Minibinder Substitutions Against a HicB-like Antitoxin

The target is a HicB-like antitoxin domain-containing protein from the Patescibacteria group.

Target sequence: MKYKNTLNKGSVRYIIFKENTTWYGVALEFNIVEEGDTPVEVMASLFEAIDGYVETARMLKTRPMPLNQIPDKEYRDLWTALEKNKTEKITQQKQIYSFGYNNPFKFRAPAFAS

Starting binder sequence: LSEEDKEVPVDYSFYKEKMRELIREGLSKQDASVIGLYMMAHISDPNDKELDERAKEYLSEELFEKAKEEAKKIRKELL

The two are predicted to dock like this:
């Protein structure tokens, strides 16, 4: 199977949504889940976690698998529904603040002193 | 090519709860991140000696040994 993400390229799908009284942010390929009181706070926390995850993977020079996890089924299904229906119908079941692609690989070249 | 080029998906569901646990115990976000990612990488490739050496650059010997031992336990449970 071809890996989408490597240490230096790729993208991470994210969803920011509310369930009951709590906001959640998920990073699908990393299976990161953040939670908080507001969607803006959660989105900021999630993007920071995505950046840190890649930074740590680069520090350890991991193989690609931790960057290409199979997302939990709940989030895979949610992404598929949102992508097929870019209208607000899905948002009434889970209030969606934002979803899309985050690219933590474009903003940081390897931090080597040359 | 080595068998490392044929990685299969591994269930990394422990990662989220492990990260919460480590932060709750007072570890820095950086130490927690290194531990969590090391464990995932070790489970999928337990014979990678270079990974161990890199993790030791960022973790105390005590934290590294605990992370490795715990990753071995999780890997056994996945088998």
């Amino acid at each position: 199977m071809k890996y989408k993400n490597t240490l230096n390229k790729g993208s991470v799908r994210y969803i920011i949504f509310k369930e009951n009284t709590t906001w959640y942010g998920v990073a699908l390929e990393f299976n990161i889940v953040e939670e908080g009181d507001t969607p803006v706070e959660v989105m900021a926390s999630l993007f920071e976690a995505i950046d840190g995850y890649v930074e740590t993977a680069r520090m350890l020079k991991t193989r690609p698998m931790p960057l290409n996890q199979i997302p939990d089924k709940e989030y895979r299904d949610l992404w598929t529904a949102l992508e097929k229906n870019k209208t607000e119908k899905i948002t009434q079941q889970k209030q969606i603040y934002s979803f899309g692609y985050n690219n933590p690989f474009k903003f940081r070249a390897p931090a080597f002193a040359s | 090519l080595s068998e490392e080029d044929k990685e299969v998906p591994v269930d990394y569901s422990f990662y989220k709860e492990k990260m919460r646990e480590l932060i709750r115990e007072g570890l820095s976000k950086q130490d927690a991140s290194v531990i969590g990612l090391y464990m995932m990488a070790h489970i999928s490739d337990p014979n990678d000696k270079e990974l161990d050496e890199r993790a030791k650059e960022y973790l105390s010997e005590e934290l590294f040994e605990k992370a490795k031992e715990e990753a071995k336990k999780i890997r056994k449970e996945l088998l």

All structures and outcomes here are computed predictions about the interface, not laboratory measurements.

Trial 1. K29Q/L37D/A55F alters the binder's second and third helices. Leu37 packs against target Tyr53, Thr56 and Ala57, while Lys29 grazes target Glu48 and Ala55 grazes target Leu60. The variant ranks far lower, and the starting design remains the parent sequence. No reliable binding arrangement emerges. Burying aspartate against a largely nonpolar surface is a likely cost, though the other substitutions may contribute.

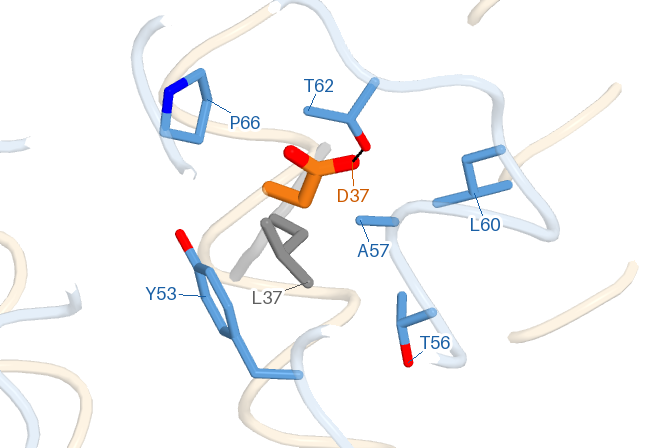
L37D, with the old side chain gray, the new one orange and target residues, including Tyr53, Thr56 and Ala57, blue. Throughout, dashed lines are the polar contacts of just the one model drawn; only those that persist from model to model count as bonds in the text.

Trial 2. Y15F/R20G/L37R replaces the same leucine, along with Tyr15, which lies against target Tyr53, and Arg20, which has no stable partner. The result is a large predicted loss, with no dependable placement of the binder. Arginine may bury its charge poorly, and glycine may loosen the first helix.

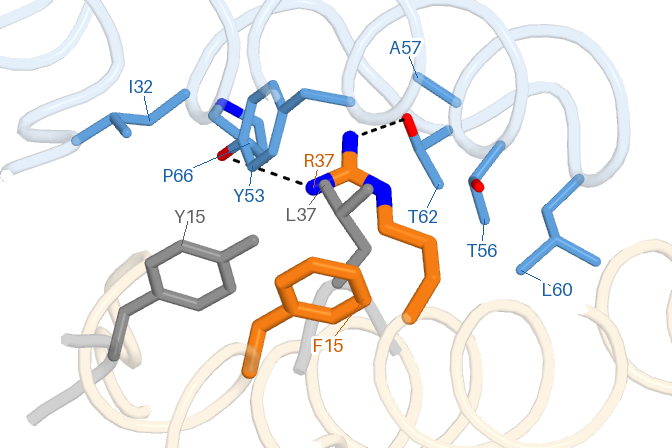
L37R and Y15F near target Ile32, Tyr53 and Thr56.

Trial 3. Y15S/L37R/R54K changes two binder residues that touch target Tyr53, plus third-helix Arg54, which rests on target Leu60 and Lys61. The set is predicted to diminish binding sharply, and the complex is unresolved. Position 37 has again received a charge, suggesting that it needs a hydrophobic group, although it has not been changed alone.

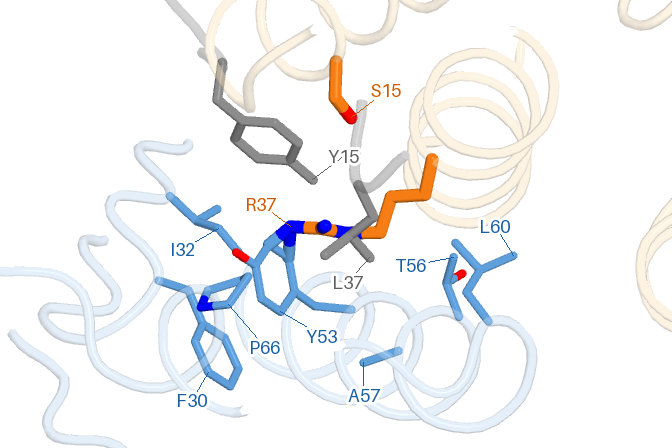
L37R and Y15S near target Ile32, Tyr53 and Leu60.

Trial 4. K16W/L37Y puts aromatic rings in place of first-helix Lys16, which contacts target Val33, and Leu37. The pair ranks higher and becomes the parent sequence. Trp16 covers target Ile32, Val33, Glu34 and Ala49 and hydrogen-bonds to the Val33 backbone. Tyr37 keeps the leucine's partners and adds target Leu60, Thr62 and Pro66, while binder Ser33 now hydrogen-bonds to target Thr56. Broader burial probably explains the gain, but the credit cannot be divided.

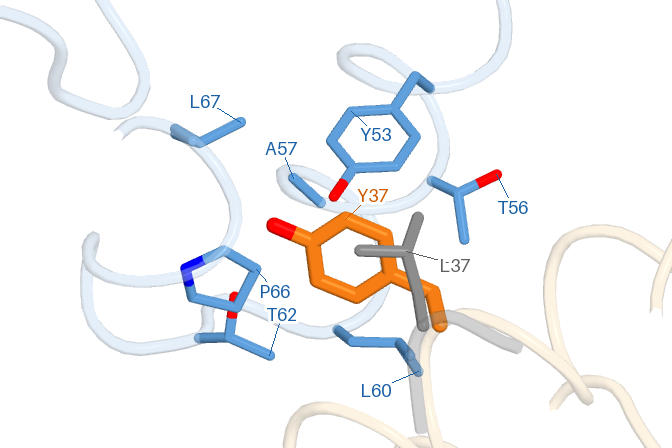
L37Y among target Tyr53, Thr56, Leu60, Thr62 and Pro66.

Trial 5. D45W replaces a loop aspartate that, in the current parent sequence, only brushes target Arg63. This substitution is predicted to boost binding and is carried forward. Trp45 packs against target Arg63, Met65 and Pro66. Its broad ring apparently gains more from these side chains than the aspartate did from a marginal contact with an opposite charge.

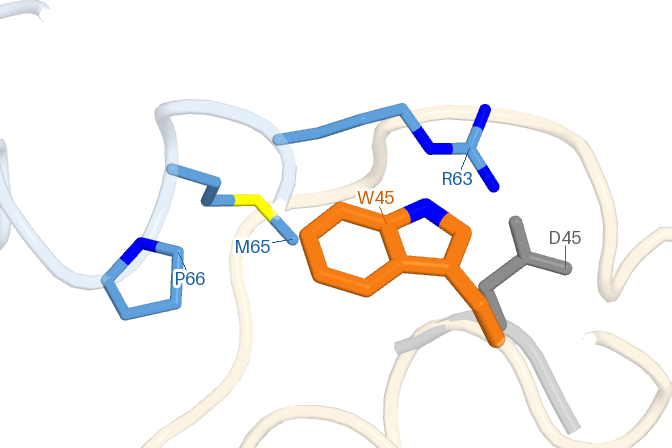
D45W beside target Arg63, Met65 and Pro66.

Trial 6. E7D shortens an acidic residue in the binder's N-terminal loop, now in only faint contact with target Tyr3, Arg63 and Met65. The rank is essentially unchanged, so Glu7 stays. Asp7 just skims target Arg63 and Met65, and exchanging one loosely engaged carboxylate for another seems to matter little.

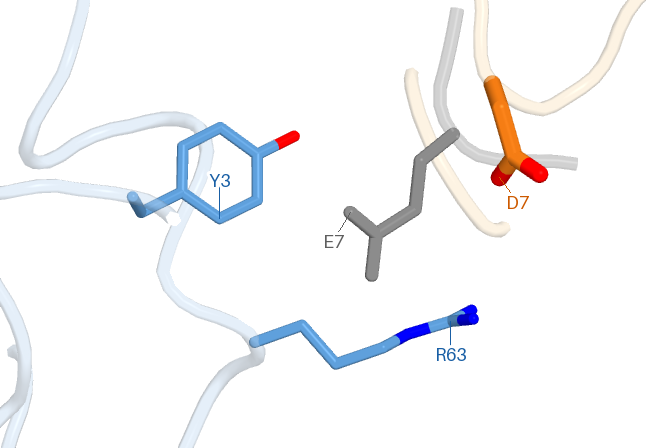
E7D near target Tyr3 and Arg63.

Trial 7. V8I/E17G/D31E changes loop residue Val8, which grazes target Met65, and two helical residues without lasting target contacts. A large predicted loss follows. The binder shifts, none of the new residues engages the target, and Trp16 loses its hold on target Ile32 and the Val33 backbone. Glycine next to Trp16 may destabilize the helix, an effect that contacts alone cannot establish.

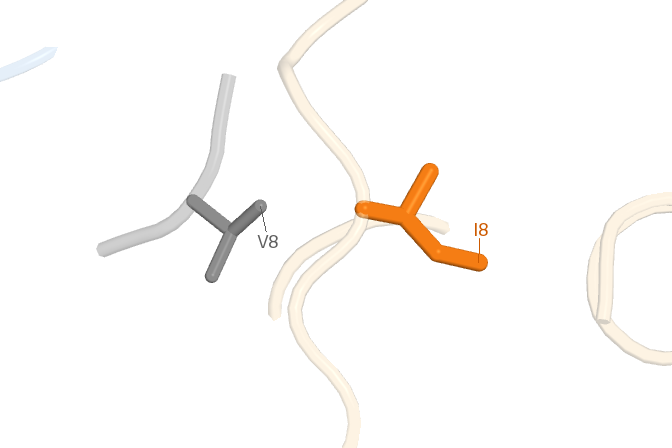
V8I, with no target residue close enough to be drawn.

Trial 8. Y37L/A55I/Y58D restores leucine in place of Tyr37, which spans the target patch from Tyr53 to Pro66 and by now hydrogen-bonds to Thr62. It also replaces Ala55, at the edge of target Leu60, and Tyr58, which lies on target Met59. The variant ranks far below the parent sequence and has no trustworthy docking. Removing both rings plausibly strips away too much packing.

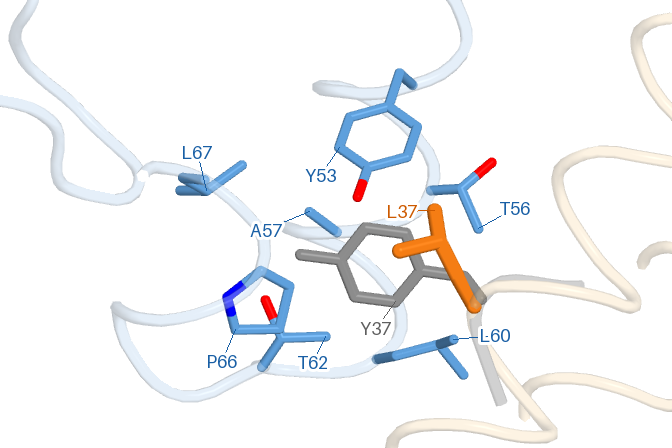
Y37L among target Tyr53, Thr56, Thr62 and Pro66.

Trial 9. E7Q/M40R/L51N neutralizes the loosely engaged Glu7 and replaces Met40 and Leu51, which pack against target Tyr53 and Leu60, respectively. These substitutions are predicted to diminish binding greatly, leaving the binder's position uncertain. Charged or polar groups probably suit those two hydrophobic contacts poorly.

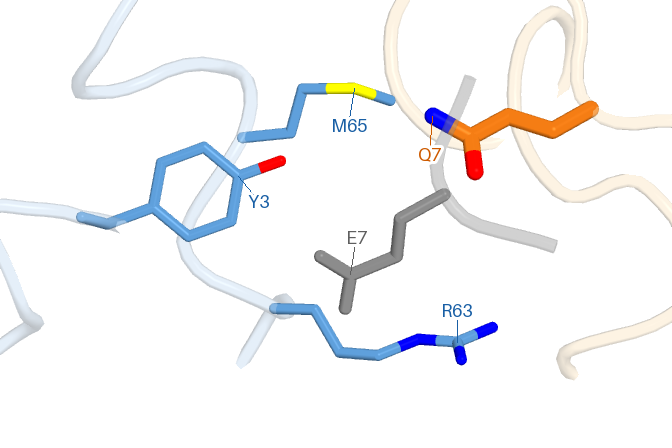
E7Q near target Tyr3, Arg63 and Met65.

Trial 10. V8I/S44W enlarges Val8 and second-helix Ser44, both at the fringe of target Met65. The pair ranks lower. Ile8 makes no stable contact. Trp44 does pack on target Met65 and Pro66, but binder Tyr12 loses those same partners, so the new ring may merely compete for surface already covered.

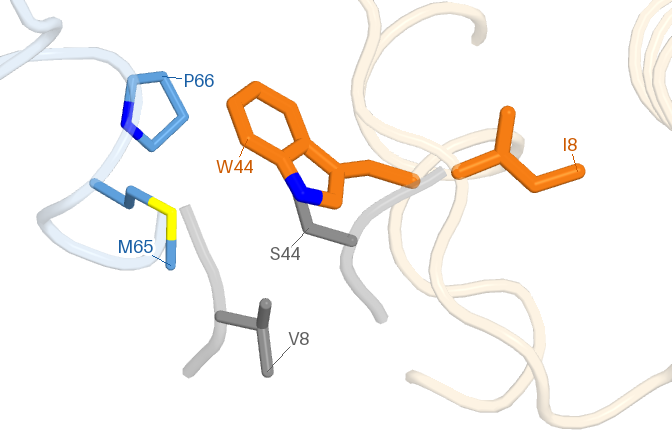
S44W and V8I, with target Met65 and Pro66.

Trial 11. S33K/V34Q/Y37F alters the second helix, where Ser33 hydrogen-bonds to target Thr56, Val34 lightly touches target Thr56, Met59 and Leu60, and Tyr37 bonds to target Thr62. The predicted loss is large, and no convincing complex forms. Crowding by the longer side chains or removal of the two hydroxyls could be responsible; phenylalanine itself cannot be judged from this combination.

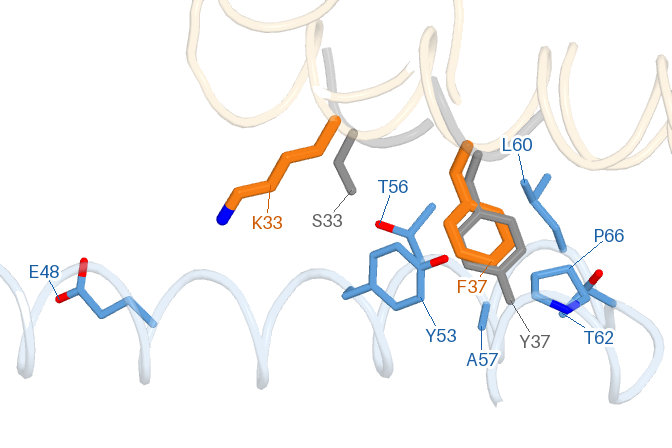
Y37F and S33K near target Glu48, Tyr53, Thr56 and Thr62.

Trial 12. E7D/Q30P/L63Q shortens Glu7 again and replaces Gln30, which packs on target Met59, and the binder's fourth-helix Leu63, which has no steady partner. The combination brings a predicted gain and becomes the parent sequence. Asp7 now hydrogen-bonds to target Tyr3, forms a salt bridge with target Arg63 and packs on target Met65. Pro30 and Gln63 make no lasting contacts, and Tyr37 loses its bond to target Thr62. Since E7D alone was neutral, one or both companions presumably help indirectly, perhaps through proline stiffening the start of the second helix.

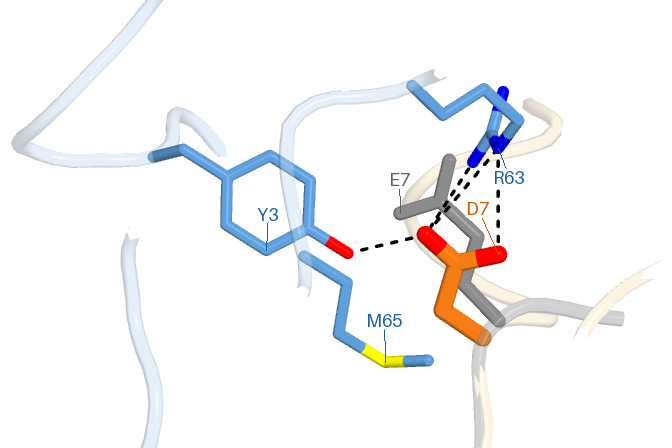
E7D with target Tyr3, Arg63 and Met65.

Trial 13. D7Y puts a ring in place of the aspartate that links target Tyr3, Arg63 and Met65. It is predicted to diminish binding, and Asp7 is retained. Tyr7 keeps only the Met65 packing. Binder Asp48 picks up a salt bridge to target Arg63, but this apparently does not replace the polar bonds made from position 7.

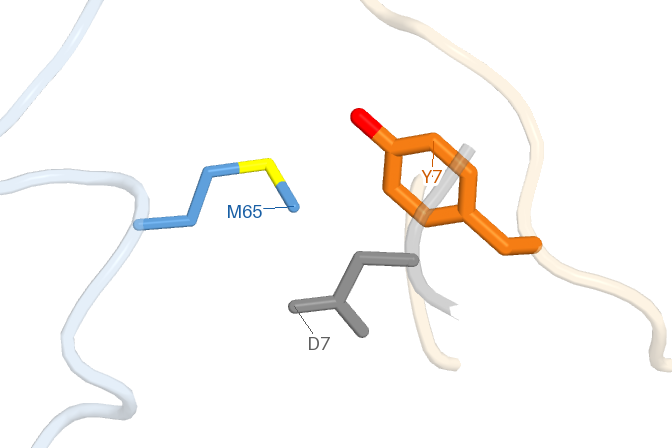
D7Y beside target Met65.

Trial 14. E3Y/D7W/W16L replaces loop residue Glu3, which lies against target Arg63 and bonds to it through the backbone, along with Asp7 and Trp16, the ring covering the target strand around Val33. The variant ranks much lower. The binder moves, Tyr3 and Trp7 of the binder find no stable partners, and Leu16 only grazes target Glu34 and Ala49. Two separate attachment points seem to weaken together.

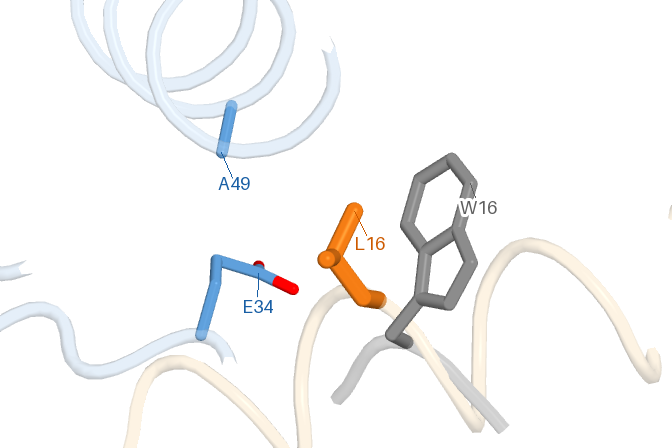
W16L near target Glu34 and Ala49.

Trial 15. D7F/Y12F/Y37S changes Asp7, the extensively packed Tyr37 and loop residue Tyr12, which rests on target Met65, Pro66 and Gln69. The outcome is a steep predicted loss, without a credible bound structure. Serine is probably too small to fill the tyrosine's site, and phenylalanine cannot reproduce the aspartate's salt bridge.

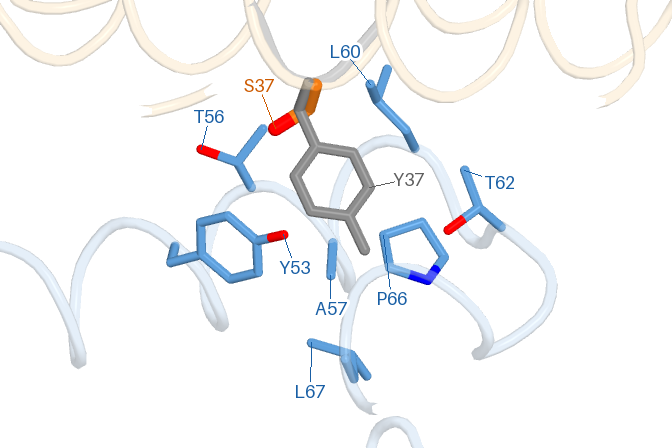
Y37S among target Tyr53, Thr56, Leu60 and Pro66.

Trial 16. E4A trims a loop glutamate that packs against target Tyr3. This substitution ranks lower. Ala4 makes no steady contact, and nearby Asp7 loses its interactions with target Tyr3, Arg63 and Met65. Glu4 therefore appears to help hold the whole N-terminal loop in place.

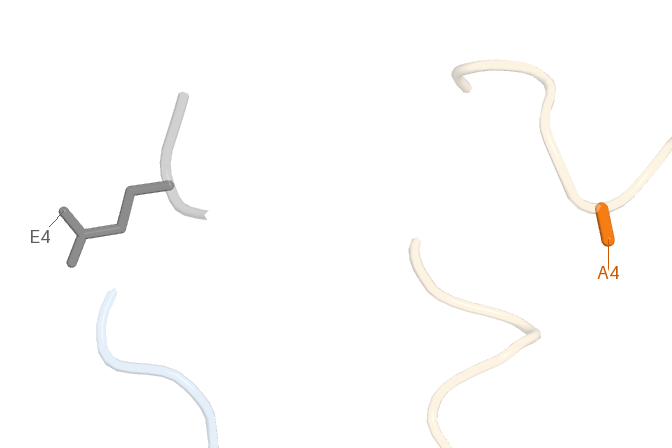
E4A, with no target residue within drawing range.

Trial 17. E4D/M40V/L51F shortens Glu4 and second-helix Met40, now packed on target Tyr53 and Pro66, and enlarges Leu51, which touches target Leu60. Together they are predicted to diminish binding severely. Phe51 keeps its contact, but Asp4 and Val40 disengage, and Asp7 loses its salt bridge. As with E4A, this suggests that position 4 needs length, even when its charge is preserved.

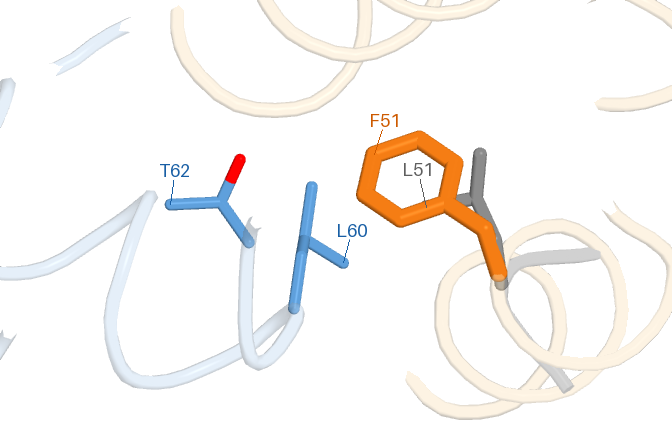
L51F beside target Leu60 and Thr62.

Trial 18. V8I/Y37K/R54Y alters the peripheral Val8, the central Tyr37 and Arg54, which packs on target Leu60 and Lys61 despite sharing the lysine's charge. The variant falls far down the ranking, with no well-defined complex. A charge at position 37 is again the likeliest problem, and any relief of repulsion at 54 evidently fails to compensate.

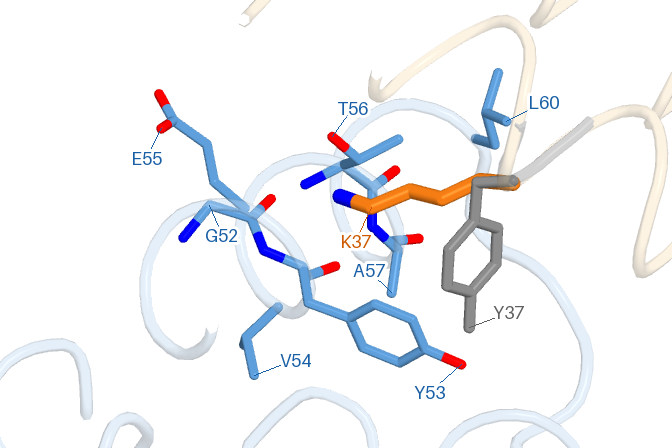
Y37K near target Tyr53, Thr56, Ala57 and Leu60.

Trial 19. Y15R/R54K replaces first-helix Tyr15, now against target Ile32 and Tyr53, and exchanges Arg54 for another cation. The pair produces a large predicted loss. Lys54 preserves the packing on target Leu60 and Lys61, whereas Arg15 retains only target Tyr53. The salt bridges from binder Asp7 to target Arg63 and binder Arg20 to target Glu35 disappear. Losing the ring is the more plausible cause, though it is not isolated.

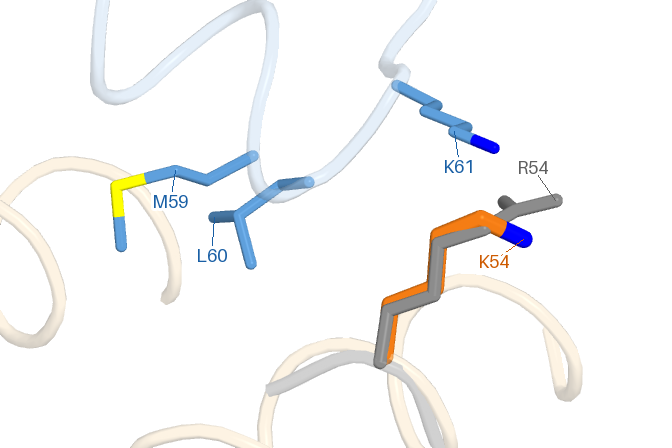
R54K beside target Met59, Leu60 and Lys61.

The best design is the parent sequence established in trial 12, carrying E7D/K16W/Q30P/L37Y/D45W/L63Q. It ranks far higher than the starting design, and its interface is predicted with confidence.

Final binder sequence: LSEEDKDVPVDYSFYWEKMRELIREGLSKPDASVIGYYMMAHISWPNDKELDERAKEYLSEEQFEKAKEEAKKIRKELL

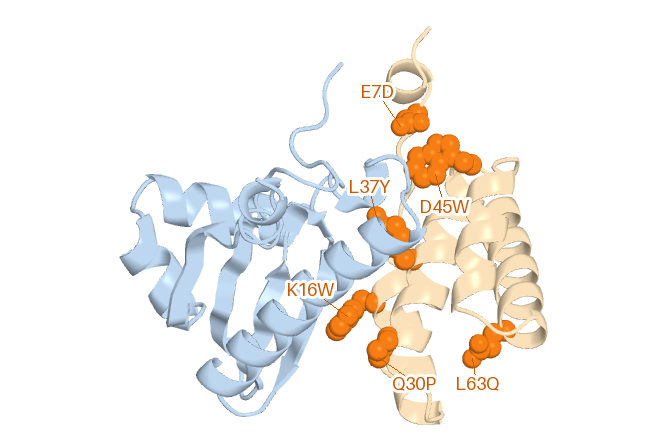
The final complex, with the target pale blue, the binder pale orange and side chains that differ from the start as orange spheres.

The predictions favor broad aromatic side chains at three binder positions: Tyr37 on the target patch around Tyr53, Thr56, Leu60 and Pro66, Trp16 on the target strand around Val33, and Trp45 against target Arg63, Met65 and Pro66. Binder Tyr12, Tyr15, Met40, Leu51 and Tyr58 extend this largely hydrophobic cover.

Polar groups are favored around its edges. In the binder's N-terminal loop, Glu3, a full-length Glu4 and an acidic Asp7 engage target Tyr3 and Arg63. Binder Ser33 hydrogen-bonds to target Thr56, while binder Arg20 and Lys29 pair with target Glu35 and Glu48.

The predictions argue against shortening Glu4 or placing a ring at position 7. With less certainty, because these substitutions came in groups, they also disfavor charged or small residues at 37, charged or polar replacements at 15, 40 and 51, glycine in the first helix, and extra bulk at 44, where the target surface is already occupied.